Researcher: The target is a bacterial glycoside hydrolase of family 13.

Target sequence: MATKAKSTKKTTKKTVKKKTVPSTEFSLHAPNVNEVYLAGNFNNWQPDAKDYRLRKFKDGTWKKVLKLKPGRYEYQFIVDGQWWCDPKNDNRVTNEYCTQNCVIEVK

Starting nanobody, numbered sequentially: QVQLQESGGGLVQSGGSLRLSCAASRNDFSFILMGWYRQAPGNQRELVASIMSSGYTYYVDSVKGRFTISRDIAENTVYLQMNSLNPEDTAVYYCKGFLFEGGRLKSYWGKGTQVTVSS

Predicted complex (target, then binder):
């Protein structure tokens, strides 16, 4: 008799799992600059916060990884003492002084 | 060398107003950011408000709606208008400016001005 029919049907249901705090990478290709910092509402817009200094890689790319909780953040880079919006980020808002902050939505 | 000097502190009753000023010793440059910080006895120095070279302003929640930061570019001076003061605003207030020079971002502090709010 068919006593060997092994059920291979696995229940597929899924419980929604809580996310860990994801790593978010910020990067900027700027091979000819000396110093890049990141500032935004996550660090009270402080331009010289030590933990927000980007590291330069050999290909001229500057990078920093932050652990940001899900949410909406506004930011800019400080490139050799100049405020820059992230050139790779098209998601921007105009502030009341007609400049732009870049927006990242962390999910 | 750049020096910052605060003025306008003093004693005021609760509900009152004060206007702080911070002047740079030179006006042939612009800071990329200037800010006001405060330190009450026994506490760490904390940000109050800042203003970018673009004019963008930022306030911590505890002062939002009561304090206004502004600047005079020609005089290289930053101001803090403080309204609706309460005793918890009592602190030494410091001006700070950030300037890129010599390939690095550097910061300069003022000497501080005492603000005392009596009940």
């Amino acid at each position: 008799m068919a006593t060997k029919a092994k059920s291979t049907k696995k229940t597929t249901k899924k419980t929604v799992k809580k996310k860990t705090v994801p790593s978010t990478e910020f990067s900027l290709h700027a091979p000819n600059v000396n110093e890049v910092y990141l500032a935004g509402n996550f660090n009270n817009w402080q331009p010289d916060a030590k933990d927000y200094r980007l590291r330069k890689f050999k290909d001229g790319t500057w990078k920093k990884v932050l652990k940001l909780k899900p949410g909406r953040y506004e930011y800019q880079f400080i490139v050799d003492g100049q405020w820059w919006c992230d050139p790779k980020n098209d998601n921007r808002v105009t502030n009341e002084y007609c400049t732009q902050n870049c927006v990242i939505e962390v999910k | 060398q750049v020096q910052l000097q605060e003025s306008g502190g003093g004693l005021v009753q609760s509900g009152g107003s004060l206007r702080l000023s911070c002047a740079a010793s030179r006006n042939d440059f612009s800071f990329i950011l200037m800010g006001w910080y405060r330190q009450a006895p026994g506490n760490q120095r904390e940000l109050v408000a800042s203003i970018m070279s673009s004019g963008y302003t930022y306030y911590v929640d505890s002062v939002k709606g009561r304090f206004t930061i502004s600047r005079d570019i020609a005089e290289n001076t930053v101001y803090l208008q403080m309204n609706s003061l309460n005793p918890e605003d009592t602190a030494v207030y410091y001006c700070k400016g950030f300037l890129f020079e010599g390939g690095r971002l550097k910061s300069y502090w003022g000497k501080g001005t005492q603000v005392t709010v009596s009940s």

Modeller: All structures and binding effects here come from computation, not measurement.

Researcher: Is F100Y, in the binder's CDR3, beneficial, detrimental or neutral?

Modeller: Strongly detrimental, by prediction. F100 rests against the target's loop residues D80 and G81, but with tyrosine no reliable binding pose emerges. The only addition is a hydroxyl, so this spot may lack room or a partner for a polar ring tip.

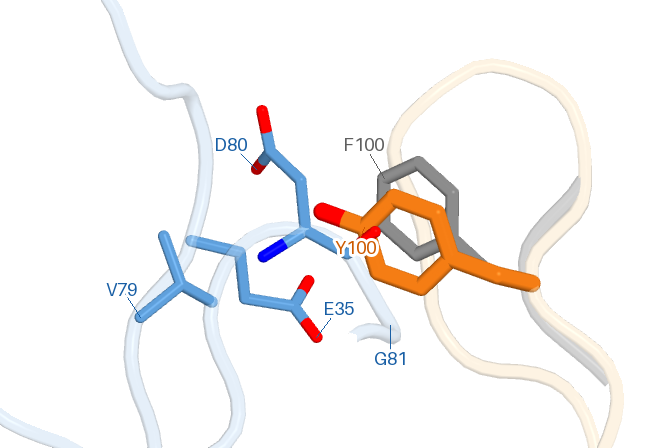
F100Y overlaid on the baseline pose, with the old side chain gray, the new one orange and target E35, V79, D80 and G81 blue. Here and below, any dashes link polar atoms that lie close in one sampled model; the text counts only contacts that most of the models share.

Researcher: Is the R104W variant, also in CDR3, worth pursuing for binding?

Modeller: No, it is predicted to bind far worse. R104 only grazes target E35, yet the tryptophan variant cannot be placed with confidence. So faint a contact doesn't explain so large a loss.

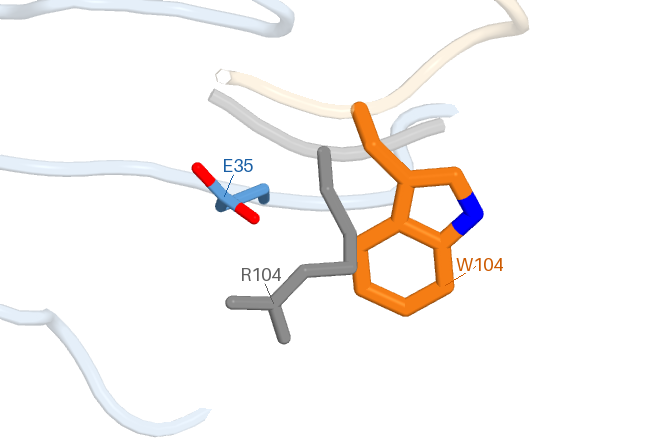
R104W overlaid on the baseline pose, near target E35.

Researcher: How would you tag S54P in CDR2: better, worse or tie?

Modeller: Worse, as modelled. S54 just brushes target Y97 and T99, and the proline design has no dependable pose. Proline restricts the backbone, so it may distort the loop, where neighbouring G55 makes a backbone hydrogen bond to target Y97.

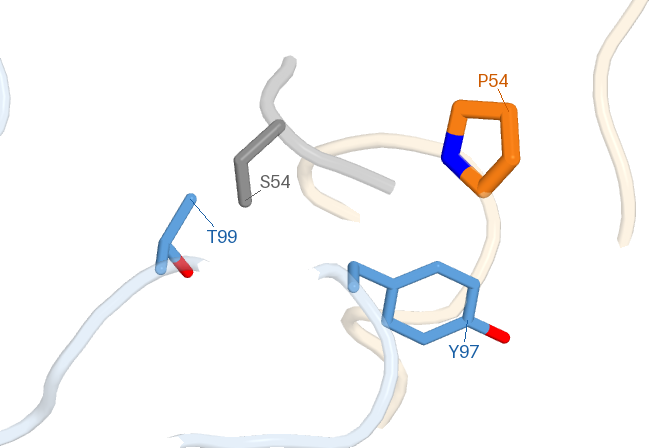
S54P overlaid on the baseline pose, near target Y97 and T99.

Researcher: Which label fits F98P in CDR3: beneficial, detrimental or neutral?

Modeller: Detrimental, with a large predicted loss. F98 lies against target P47 and D48, and with proline no convincing complex forms. Removing the ring and constraining the backbone could both contribute.

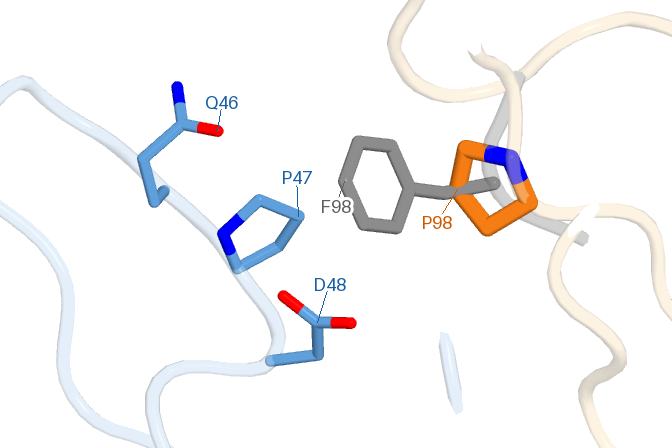
F98P overlaid on the baseline pose, beside target Q46, P47 and D48.

Researcher: Is a design combining I32P in CDR1 with F98L worth pursuing?

Modeller: No, its computed binding is far worse, and its pose is uncertain. In the baseline, I32 touches target I78 and G81 and makes a backbone hydrogen bond to W83, while F98 covers target P47 and D48. Proline might disturb that backbone bond, but neither substitution can be blamed individually.

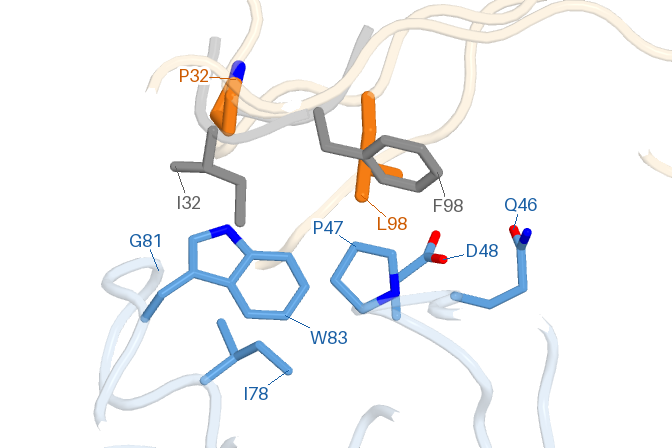
I32P and F98L with target Q46, P47, D48, I78, G81 and W83.

Researcher: Better, worse or tie for G55R in CDR2 together with F98L?

Modeller: Much worse in the predictions, with no trustworthy pose. Arginine may crowd the place where G55 bonds to target Y97, and leucine may fit target P47 and D48 poorly. Both paired designs share F98L, which makes it a suspect without isolating its effect.

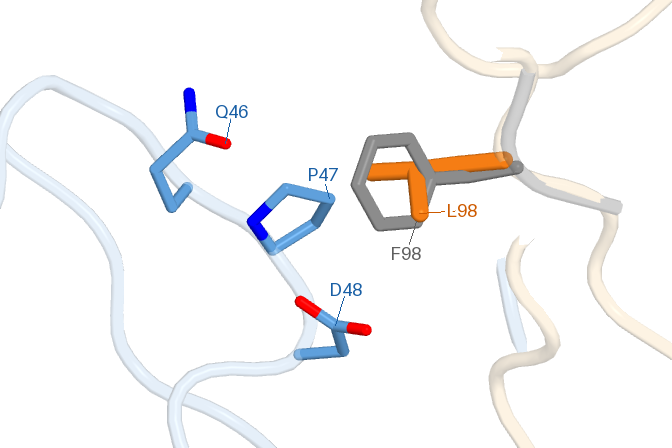
F98L overlaid on the baseline pose, beside target Q46, P47 and D48.

Researcher: Choose a label for F98I: beneficial, detrimental or neutral.

Modeller: Beneficial, as predicted binding improves, and F98I enters the baseline. Isoleucine keeps the packing against target P47 and D48. Elsewhere, binder I32 reaches P47 and S107 gains a hydrogen bond to D48, while binder L33 leaves target W83 and L105 leaves P47. A smaller hydrophobic side chain, branched close to the backbone, may let its neighbours settle more favourably.

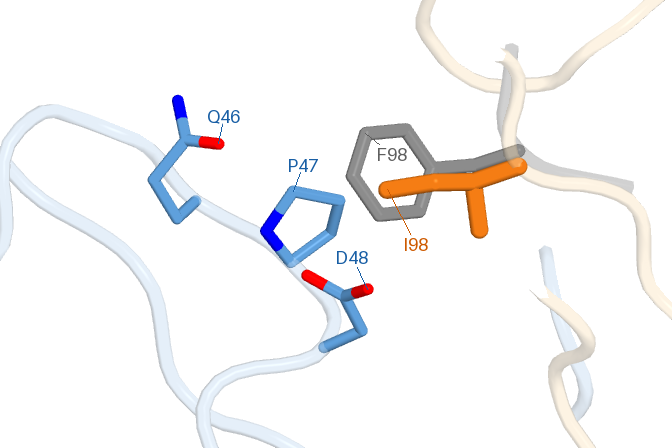
F98I beside target Q46, P47 and D48.

Researcher: Is S54Q worth pursuing on that baseline?

Modeller: Not for binding, which is predicted to stay about the same. Serine only skims target Y97 and T99, and glutamine finds no lasting contact. The longer polar side chain seems tolerated, but the baseline keeps serine.

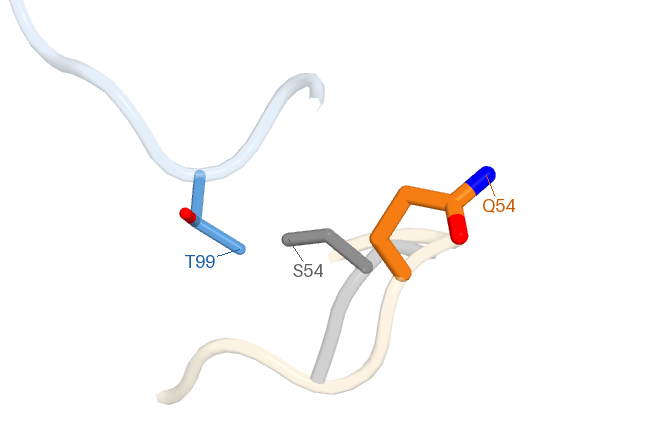
S54Q near target T99.

Researcher: Tag L105M in CDR3: better, worse or tie.

Modeller: A predicted tie, so leucine stays. Both residues make a backbone hydrogen bond to target E35 and sit against target Y37, D48 and I78. Methionine also reaches P47, and binder I32 adds packing against target W83, without evident benefit. Either hydrophobic chain appears adequate.

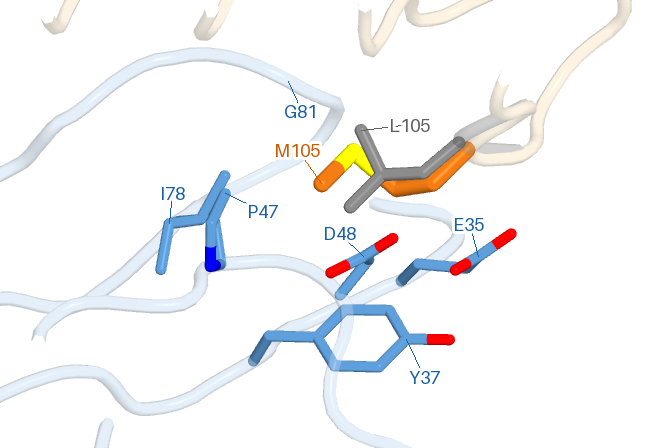
L105M among target E35, Y37, P47, D48, I78 and G81.

Researcher: Would you call S107K in CDR3 beneficial, detrimental or neutral?

Modeller: Detrimental to modelled binding. Serine's hydrogen bond to target D48 gives way to packing and a salt bridge with the same residue. Opposite charges look attractive, but the cost of desolvating and immobilising a long lysine may outweigh the gain.

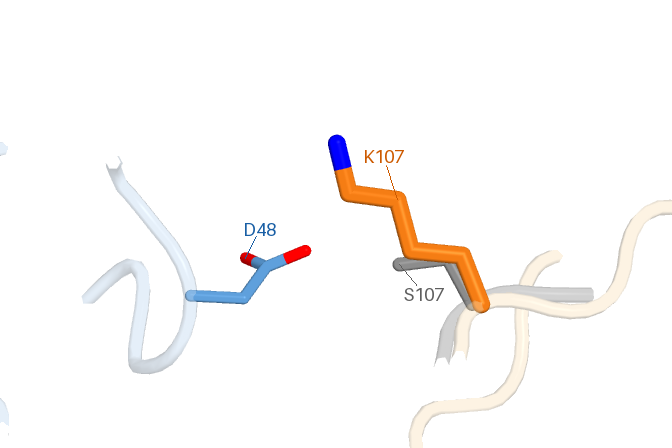
S107K beside target D48.

Researcher: Is pairing S50N with G55A, both in CDR2, worth pursuing?

Modeller: No, it is expected to bind worse. S50 lightly touches target Q46, and asparagine makes only glancing contacts with N44, W45 and Q46. Alanine leans on target Y97 but loses glycine's backbone hydrogen bond to it, and binder L105 loses its bond to target E35. Those lost bonds may explain the decline, though the substitutions' effects can't be separated.

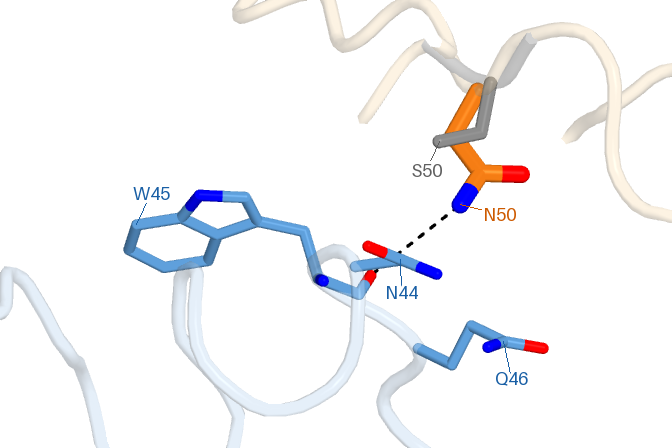
S50N near target N44, W45 and Q46.

Researcher: Which tag goes on S54Q plus Y56M in CDR2: better, worse or tie?

Modeller: Better by prediction, and both join F98I in the baseline. Where serine grazes target Y97 and T99, Q54 packs against target W83 and hydrogen-bonds to it, and binder S53 gains a bond to W83 too. M56 keeps tyrosine's contacts with target W45 and N95 but drops Y97. Since S54Q alone is neutral, the gain seems to need Y56M, by itself or in combination. Flexible methionine may let the loop shift toward W83.

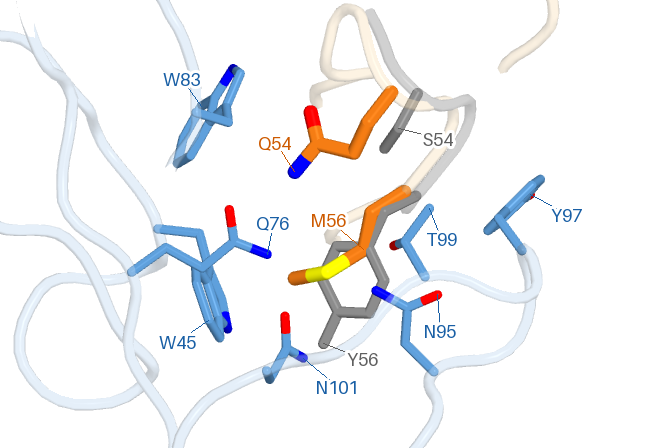
S54Q and Y56M with target W45, Q76, W83, N95, Y97, T99 and N101.

Researcher: Is Y58R in CDR2 beneficial, detrimental or neutral?

Modeller: Detrimental, as computed. Y58 hydrogen-bonds to target N44 and lies against N44 and W45, whereas arginine retains only the W45 contact. Tyrosine's rigid ring probably supplies packing while holding its hydroxyl in place, which a flexible charged chain doesn't reproduce.

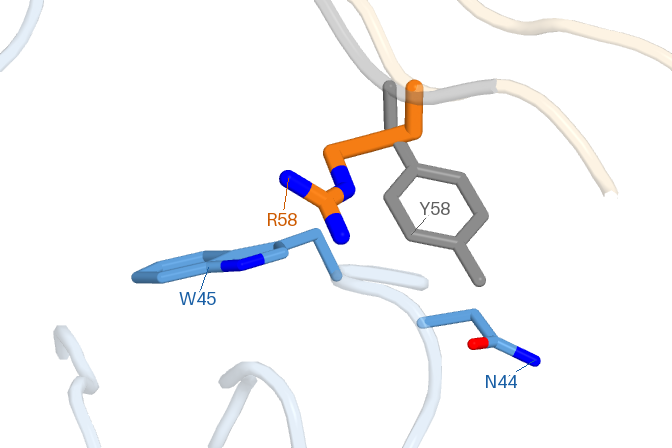
Y58R beside target N44 and W45.

Researcher: Does R104H merit pursuing for binding?

Modeller: Not for binding; the prediction is essentially unchanged, and arginine stays. Histidine, like arginine, scarcely meets target E35. Arginine thus seems dispensable, although the tryptophan result warns that not every replacement is tolerated.

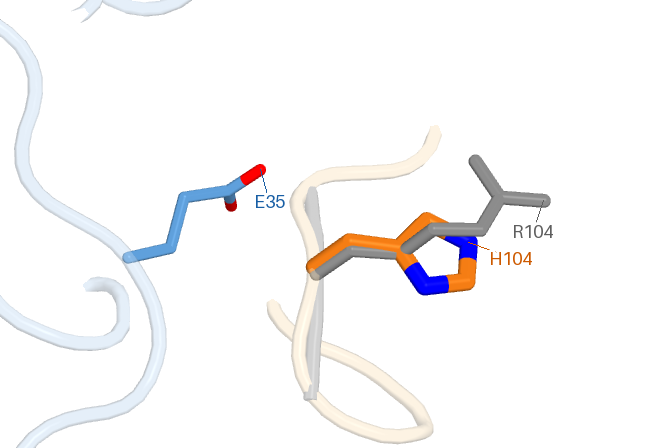
R104H near target E35.

Researcher: Better, worse or tie for G103F in CDR3?

Modeller: A tie in modelled binding, so glycine remains. G103 brushes target N34 and E35, and phenylalanine settles against N34. Binder S50 and K96 gain hydrogen bonds to target Q46, and Q54 gains one to target Q76. However, binder I32 and L33 leave target P47, and L105 loses its backbone bond to target E35. The gains and losses plausibly cancel.

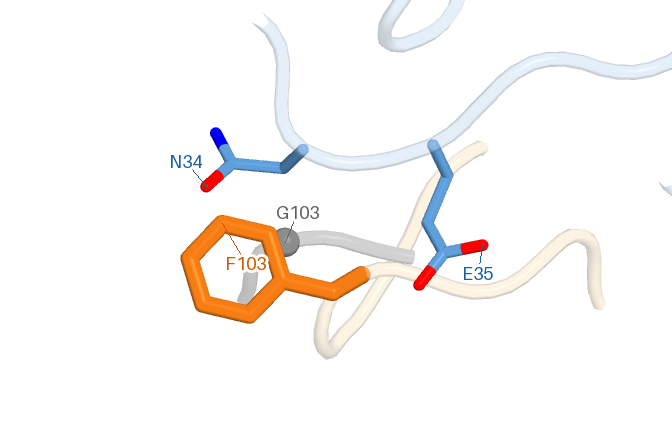
G103F beside target N34 and E35.

Researcher: Pick a label for I32A with Q54N: beneficial, detrimental or neutral.

Modeller: Severely detrimental in the prediction, leaving no credible pose. In the baseline, I32 contacts target P47 and G81 and bonds through its backbone to W83, while Q54 both packs against and hydrogen-bonds to W83. Shortening both side chains may loosen the hold around that tryptophan, but each one's share is unknown.

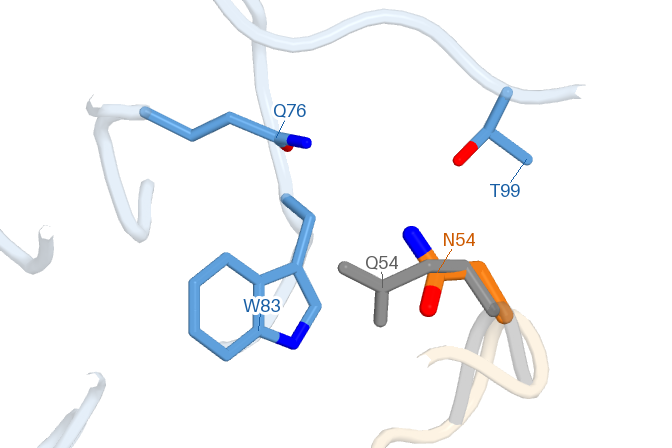
Q54N with target Q76, W83 and T99.

Researcher: Is the L33Y variant, in CDR1, worth pursuing?

Modeller: Yes, it is predicted to bind better, and it becomes the baseline. Tyrosine, like leucine, rests on target P47. Binder L105 picks up contact with target I78, while M56 loses target N95 and S107 loses its hydrogen bond to target D48. Aromatic rings often stack well on proline, which may help here, though the contacts alone don't settle the reason.

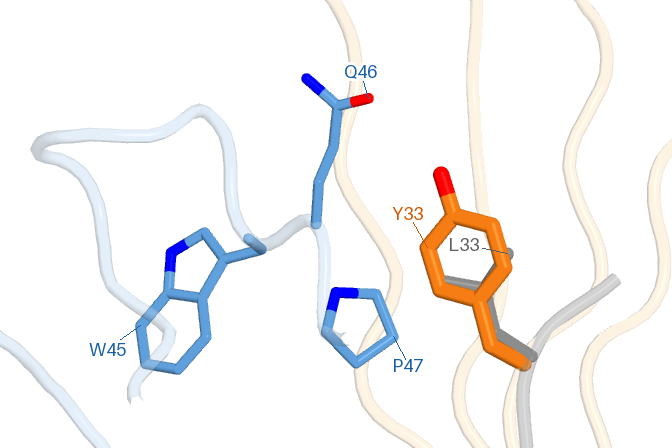
L33Y beside target W45, Q46 and P47.

Researcher: Which design is best overall?

Modeller: The one carrying L33Y, S54Q, Y56M and F98I. Its predicted binding is far better than the starting nanobody's, and its interface is modelled with confidence.

Final sequence: QVQLQESGGGLVQSGGSLRLSCAASRNDFSFIYMGWYRQAPGNQRELVASIMSQGMTYYVDSVKGRFTISRDIAENTVYLQMNSLNPEDTAVYYCKGILFEGGRLKSYWGKGTQVTVSS

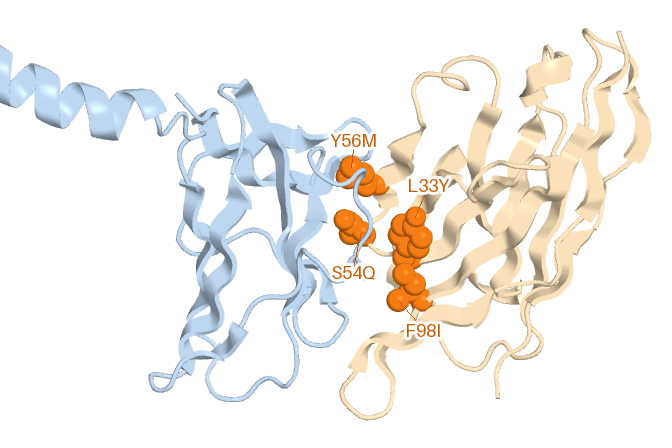
The final complex, with the target pale blue, the binder pale orange and the side chains that differ from the start as orange spheres.

Researcher: What does this target want from a binder?

Modeller: The predictions favour hydrophobic cover over target W45, P47 and W83. Around P47, that means binder I32, an aromatic Y33 and a compact, branched I98. Binder M52 spans W45 and W83, flexible M56 adds to W45, and Q54, favoured alongside M56, ends up against target W83 and T99. In CDR3, the predictions prefer phenylalanine to tyrosine at 100, against target D80 and G81, and accept leucine or methionine at 105, against target Y37, D48 and I78.

Polar contacts complete the final interface. Binder Y58 hydrogen-bonds to target N44, the binder's framework Y37 to target Q46, and T57 to target Y97, while binder K96 forms a salt bridge with target D48. Backbone bonds link binder I32 to target W83 and binder L105 to target E35.

The predictions disfavour proline at binder positions 54 and 98, tryptophan at 104, arginine at 58 and lysine at 107. Designs that alter I32 or G55 also fare worse, though always with a second substitution present. Overall, they favour side chains that fit the existing patches, and an extra contact or salt bridge is no assurance of stronger predicted binding.